Interviewer: The target is a HotDog ACOT-type domain-containing protein from Chromatiaceae: MSDRPTDQPTVQPSDQPSDHPSPIDQPLTASPEKLHAWQLALRVFAAPADTNPYGDIFGGWLLSQADIAAATVAVARAQGRVATVAIQSFQFLAPVQVGDLVDLYARLQASGKRSVTVDVSIWARRASKPGQTREVAQGRLVFVAVDAEGKSRRLPPLADAPIDPLAEPL

The starting nanobody, numbered sequentially, is: QVQLVESGGGLVQAGGSLRLSCAASGSTVSTLNVGWYRQAPGKERELVAAILGFSGATYYADSVKGRFTISRDNAKNTVYLQMNSLKPEDTAVYYCAAGFPFSGNLYWGQGTQVTVSS

Folding the sequences together gives this model.
Amino acid sequence: MSDRPTDQPTVQPSDQPSDHPSPIDQPLTASPEKLHAWQLALRVFAAPADTNPYGDIFGGWLLSQADIAAATVAVARAQGRVATVAIQSFQFLAPVQVGDLVDLYARLQASGKRSVTVDVSIWARRASKPGQTREVAQGRLVFVAVDAEGKSRRLPPLADAPIDPLAEPL
Amino acid sequence: QVQLVESGGGLVQAGGSLRLSCAASGSTVSTLNVGWYRQAPGKERELVAAILGFSGATYYADSVKGRFTISRDNAKNTVYLQMNSLKPEDTAVYYCAAGFPFSGNLYWGQGTQVTVSS
């Protein structure tokens, strides 16, 4: 569920006529409005099959996928490297089974001076039953922007507070 | 092939502490997602804590937050679960589980019994 209505249409670098997805569509260059909206950040099969007698996917695998999915939004907001600080909350709502197609949605929830908070919403469907999806997990992860040495750094300005990203890049 | 061996279970009085160990072999523990599950008789197993491979981020179930701490010692290739302020409802078989972040391979330990008496 999005916290903000989509309110600005101006897109400068992607005006080129192209049917092919471009690098501009990468989360690193996404507009502030797109970051706050739910984005499909990761789509993955819950595979390979394992020897788990319960038939369920290891919750640690799902947590790892959530970390990766949320990081794509955090990297775009931080315009660079991030490190995961915390899984602030995470709820397992339904089991994920081997062979499920898992969609992981992520959105920017908030930014601090150096930190990025990202929501995730995770959905699964049986590959054999397309169109029957259910939410299997939801969570909130906190990242910190880091430099090449792994030390925390300030986030660049985010233009969604008062103005659009017409400003020059940092 | 990854192998996991749990230890440190036992009988403890309510309010007490135990530390579980999960010694890994066949892979470096720092590259694995490692979790602790527990299963009480007649109940489904639940994930109570996890530490993610590359990021080192930790997860705790609400029922254990503030009481349990997961950590890893890369030199000993071991993951620990420090369990403090134990309650009778923490009584279960505790299983170490691990998998690679980029695959669905899943490895389990044999389990260690934790019994909390009131």

Designer: Every structure and binding effect here is computed, not measured.

Interviewer: What does the first step, p.Gly104Arg in the binder's CDR3, do?

Designer: The starting design has no reliable pose, so Gly104 has no known partners. The change brings a predicted loss. Placement stays uncertain, leaving no contacts to explain it.

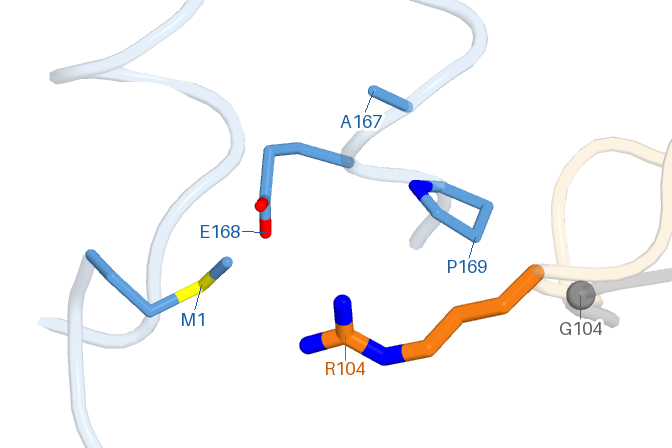
The p.Gly104Arg site near target Met1, Ala167, Glu168 and Pro169, with the old side chain overlaid in gray, the new one orange and target residues blue. Dashes in these pictures mark polar contacts in a single prediction; the text counts only contacts that most of the models share.

Interviewer: And p.Leu52Met + p.Ser103Ala, in CDR2 and CDR3?

Designer: Neither original residue has a trustworthy contact. The modelled interaction gets weaker, and without a settled pose I cannot say why.

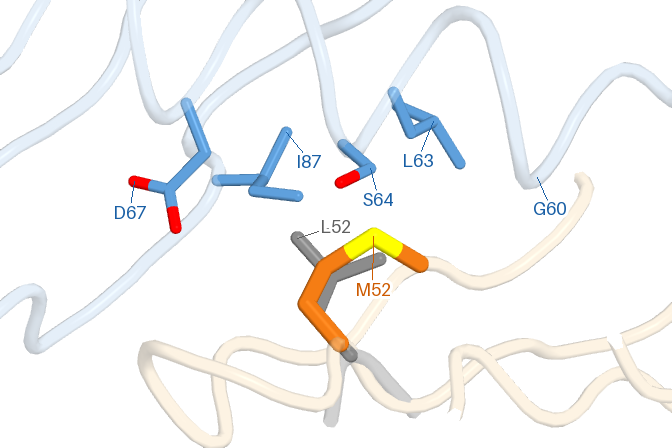
The p.Leu52Met site with target Leu63, Ser64 and Asp67.

Interviewer: What about p.Asn33Gln + p.Tyr59Asn, in CDR1 and CDR2?

Designer: Their partners are also unknown. Lengthening one amide and swapping a ring for another amide gives a design predicted to bind worse. Its pose is unresolved, so the starting design remains the baseline.

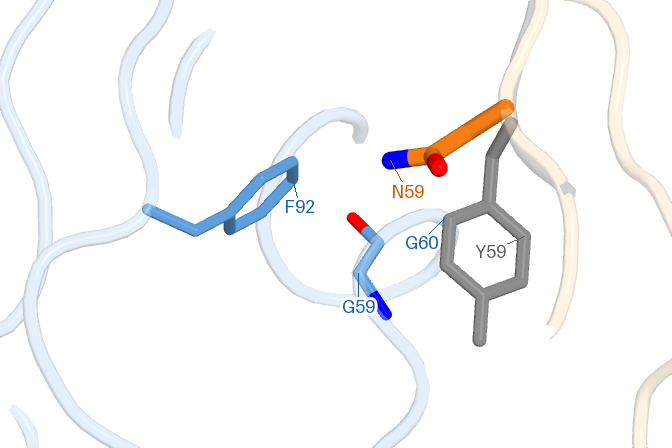
The p.Tyr59Asn site with target Gly59, Gly60 and Phe92.

Interviewer: Next is p.Pro101Ser in CDR3.

Designer: Pro101 has no dependable contacts either. The result is a large predicted gain, and this becomes the baseline. The binder now has a defined pose, with Ser101 making backbone hydrogen bonds to target Trp61 and Gln65. Proline restricts the backbone and lacks an amide hydrogen, so replacing it may let the loop fit against this helix.

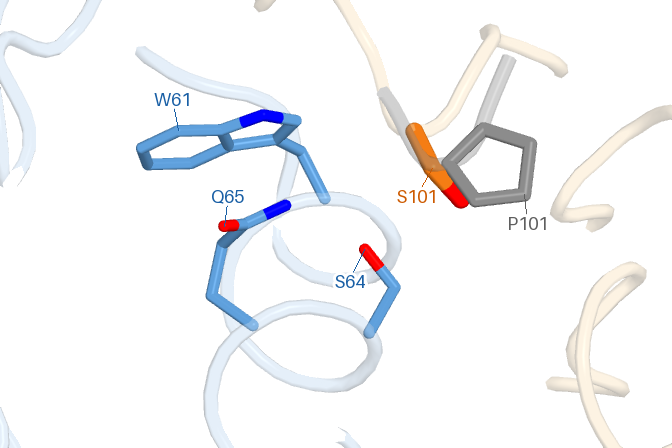
The p.Pro101Ser site with target Trp61, Ser64 and Gln65.

Interviewer: How does p.Thr58Ile + p.Tyr59Trp + p.Asn105Lys fare?

Designer: In CDR2, Thr58 grazes target Ile87, while Tyr59 rests against target Leu63, Phe90 and Phe92. In CDR3, Asn105 brushes target Ala49. The modelled interaction gets stronger, and all three changes carry forward.

Ile58 still only grazes Ile87. Trp59 keeps the tyrosine's partners, adds Ile87 and hydrogen-bonds to Phe90's backbone. Lys105 forms a salt bridge with target Asp50. A broader ring suits that hydrophobic patch and a positive charge suits the aspartate, but their contributions cannot be separated.

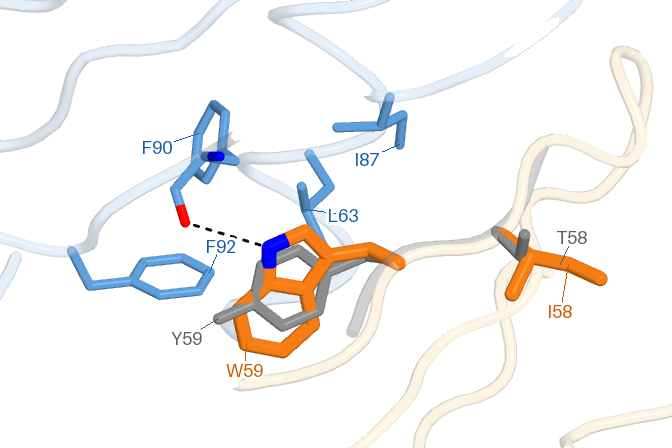
The p.Thr58Ile + p.Tyr59Trp sites with target Leu63, Ile87, Phe90 and Phe92.

Interviewer: What happens with p.Gly35Ile + p.Leu52Thr + p.Gly99Ile?

Designer: The glycines, in CDR1 and CDR3, lightly touch target Phe58, and Leu52 lies against target Leu63, Ser64 and Asp67. This variant is predicted to bind far worse and has no reliable pose. The isoleucines may crowd Phe58, or threonine may cover the helix poorly.

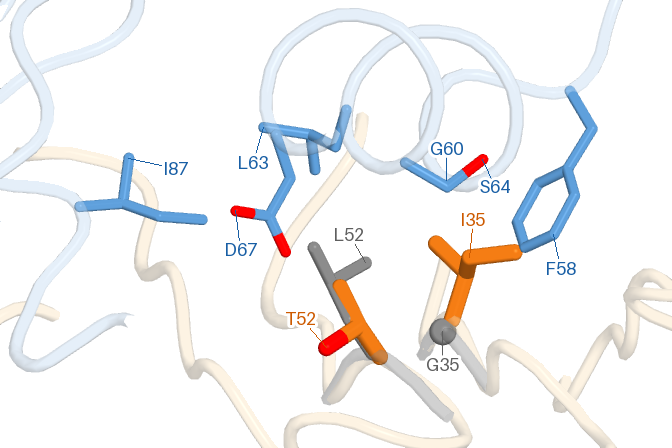
The p.Gly35Ile + p.Leu52Thr sites, overlaid on the baseline pose, with target Phe58, Leu63, Ser64 and Asp67.

Interviewer: What does p.Gly104Arg do on this baseline?

Designer: Here Gly104 just reaches target Ala47 and Trp61. The predicted loss is large. Yet Arg104 lies against target Phe45, Ala46, Ala47 and Trp61, hydrogen-bonding to the backbones of Phe45 and Ala47. Binder Arg45 and Ser55 gain contacts too. None of that explains the loss, though this loop may accommodate arginine only with strain.

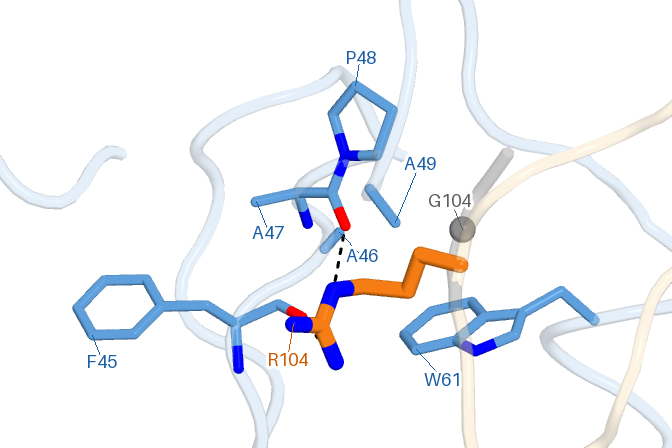
The p.Gly104Arg site with target Phe45, Ala46, Ala47 and Trp61.

Interviewer: And p.Leu52Ala + p.Ser55Gly, both in CDR2?

Designer: Leu52 covers target Leu63, Ser64 and Asp67, and Ser55 hydrogen-bonds to that same aspartate. The modelled interaction gets much weaker, and the pose becomes uncertain. Removing both a hydrophobic surface and a hydroxyl probably loosens the loop's hold on the helix.

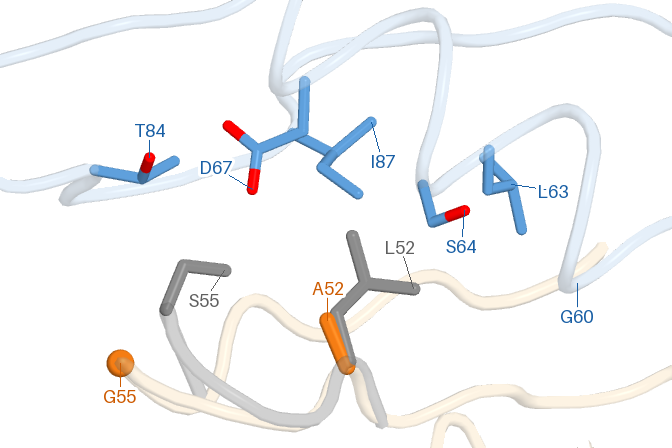
The p.Leu52Ala + p.Ser55Gly sites, overlaid on the baseline pose, with target Leu63, Ser64 and Asp67.

Interviewer: What about p.Gly35His by itself?

Designer: Gly35 makes only glancing contact with target Phe58. A large predicted loss follows. His35 presses on target Gly60, while binder Tyr37 leaves target Phe58 for Ile57 and moves its hydrogen bond from the backbone of Gly59 to that of Gly60. Binder Ser101 loses its bond to target Trp61. The added bulk seems to displace neighbouring contacts.

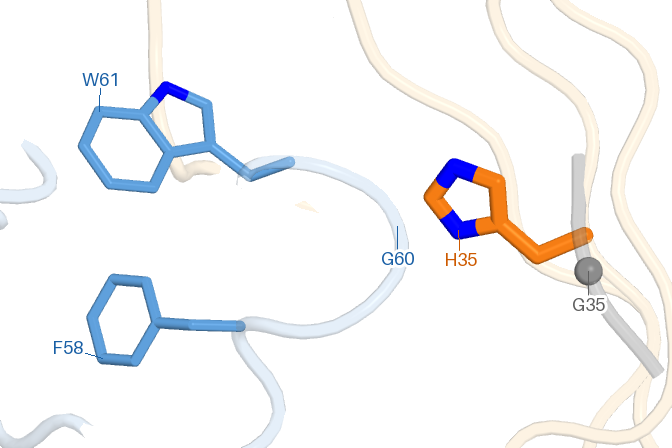
The p.Gly35His site with target Phe58, Gly60 and Trp61.

Interviewer: Then comes p.Val29Ile + p.Phe102Leu + p.Gly104Arg.

Designer: Val29 in CDR1 and Phe102 in CDR3 have no consistent partners, and Gly104 skims target Ala47 and Trp61. The combination is predicted to bind much worse. Ile29 stays unengaged, Leu102 meets target Ile68, and Arg104 makes only light contacts. The pose shifts and binder Ser101 again loses its bond to target Trp61. Arginine alone is similarly costly, so the other changes need not be responsible.

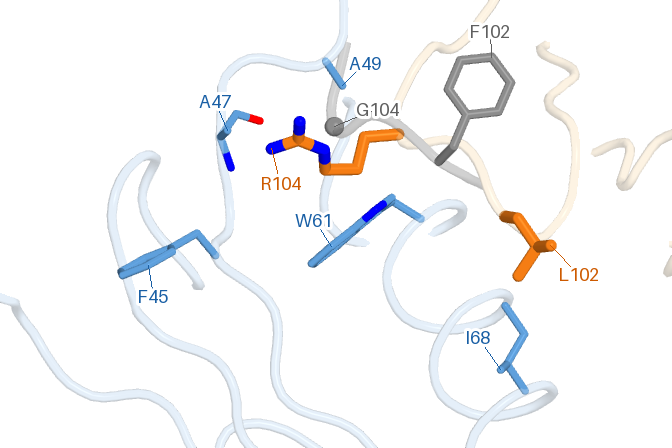
The p.Phe102Leu + p.Gly104Arg sites with target Phe45, Ala47, Ala49, Trp61 and Ile68.

Interviewer: How about p.Phe100Gly + p.Gly104Arg, both in CDR3?

Designer: Phe100 hardly touches target Trp61, and Gly104 still skims it and Ala47. The pair gives a predicted gain and joins the baseline. Gly100 keeps the light contact, Arg104 settles against target Ala47 and Pro48, and binder Phe102 reaches target Ile68. Binder Lys105 loses its packing against target Asp50.

Since arginine alone brings a large predicted loss on the same baseline, Gly100 makes the difference, perhaps by giving the loop room or flexibility. Whether glycine would help without arginine is unknown.

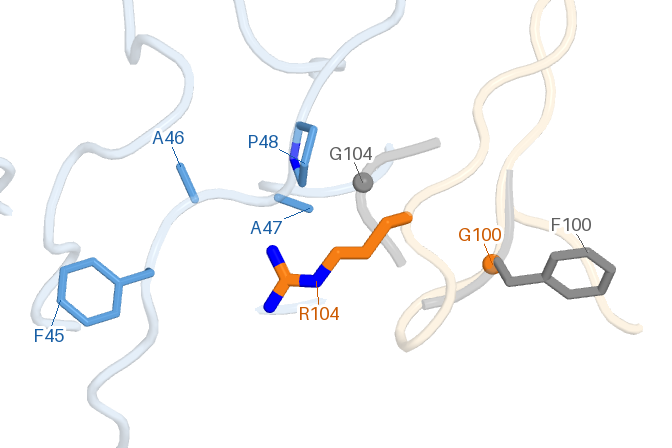
The p.Phe100Gly + p.Gly104Arg sites with target Phe45, Ala46, Ala47 and Pro48.

Interviewer: What follows from p.Ile58Thr + p.Ser101Ala?

Designer: Ile58 brushes target Ile87. Ser101 makes backbone hydrogen bonds to target Trp61 and Gln65, plus a hydrogen bond to target Ser64. The modelled interaction becomes far weaker. Thr58 keeps the light touch, but Ala101 retains only the Gln65 bond, and binder Arg104 leaves target Pro48. The missing hydroxyl is the likelier cause, although this step does not isolate it.

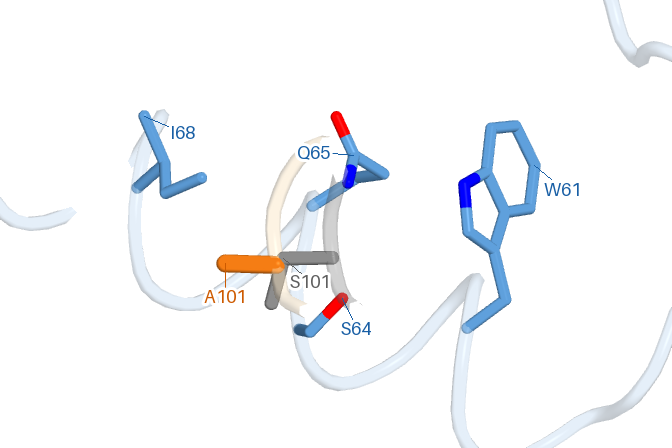
The p.Ser101Ala site with target Trp61, Ser64, Gln65 and Ile68.

Interviewer: And p.Trp59Ile?

Designer: Trp59 spans target Leu63, Ile87, Phe90 and Phe92 and bonds to Phe90's backbone. With isoleucine, the design is predicted to bind far worse and loses its defined pose. Hydrophobicity alone seems insufficient: isoleucine offers neither a broad ring nor a side-chain hydrogen-bond donor.

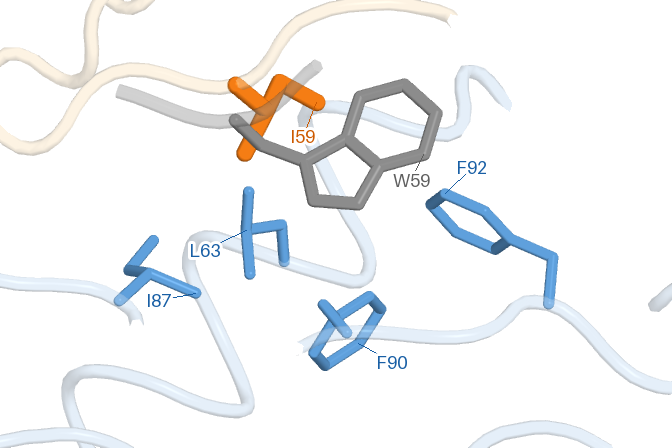
The p.Trp59Ile site with target Leu63, Ile87, Phe90 and Phe92.

Interviewer: What does p.Leu106Phe do in CDR3?

Designer: Leu106 rests on target Phe58. Predicted binding is essentially unchanged, so the baseline keeps leucine. Phe106 retains that contact and adds target Ala49 and Asn52, while binder Asn33 meets target Gly60. There appears to be room for a ring, but no reward for it.

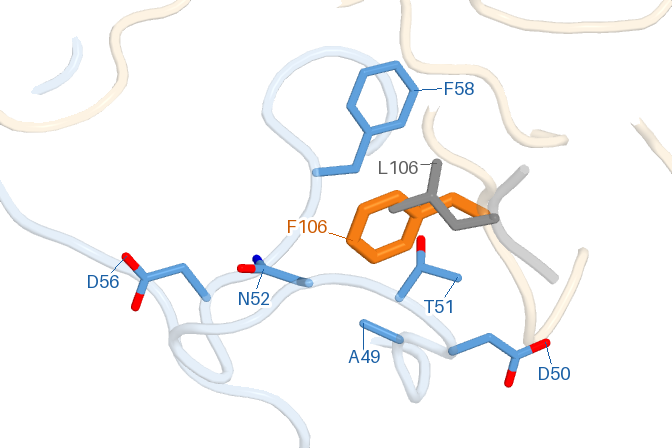
The p.Leu106Phe site with target Ala49, Asn52 and Phe58.

Interviewer: And p.Ala57Gln + p.Ala97Leu?

Designer: Ala57 in CDR2 sits against target Ile87, and Ala97 in CDR3 against target Phe58. There is a large predicted loss, with no dependable pose. Either longer side chain could overfill a spot where a methyl group already reaches the target.

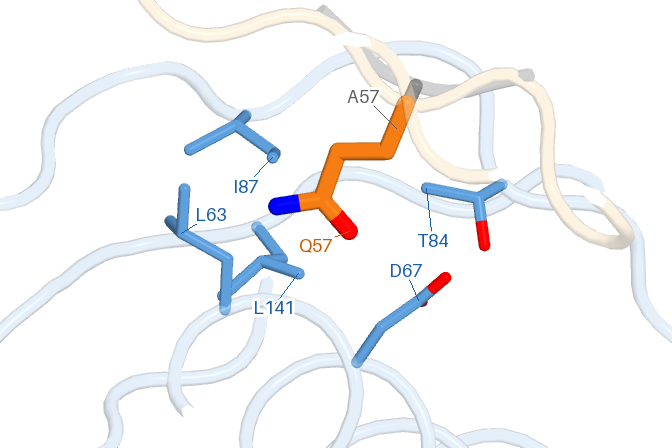
The p.Ala57Gln site, overlaid on the baseline pose, with target Leu63, Asp67, Thr84 and Ile87.

Interviewer: Which design comes out best?

Designer: The one carrying p.Thr58Ile + p.Tyr59Trp + p.Phe100Gly + p.Pro101Ser + p.Gly104Arg + p.Asn105Lys. It has a confidently modelled interface and is predicted to bind far better than the start.

Its sequence is: QVQLVESGGGLVQAGGSLRLSCAASGSTVSTLNVGWYRQAPGKERELVAAILGFSGAIWYADSVKGRFTISRDNAKNTVYLQMNSLKPEDTAVYYCAAGGSFSRKLYWGQGTQVTVSS

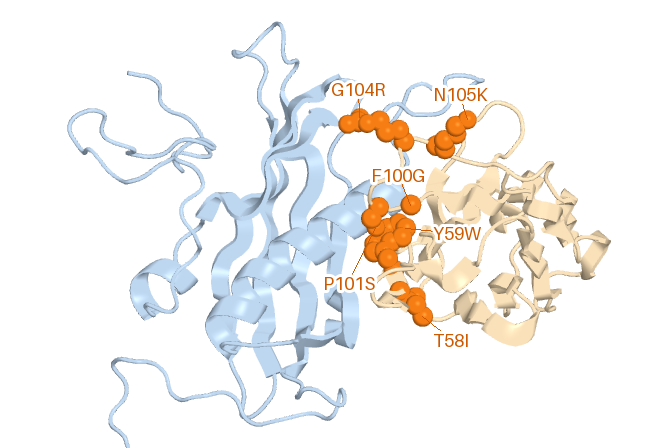
The final complex, with the target pale blue, the binder pale orange and side chains that differ from the start as orange spheres.

Interviewer: So what does this target want from a binder?

Designer: The predictions favor a large aromatic at binder position 59, tryptophan here, over target Leu63, Ile87, Phe90 and Phe92. Along the target helix, they favor a small hydrogen-bonding serine at 101 and keeping hydrophobic Leu52 with polar Ser55. Arg104 is favored only alongside Gly100.

Binder Tyr37, Ala97 and either leucine or phenylalanine at 106 surround target Phe58. Framework residues Leu47, Asp62 and Trp108 add contacts with target Phe92, Gln91 and Asp50, respectively, though no step tests them.

The predictions argue against proline at binder position 101, isoleucine at 59 and bulk at 35. Enlarging 57, 97 or 99 also looks risky, on evidence from combined changes only. Extra contacts alone do not ensure a predicted gain, especially when they displace existing ones.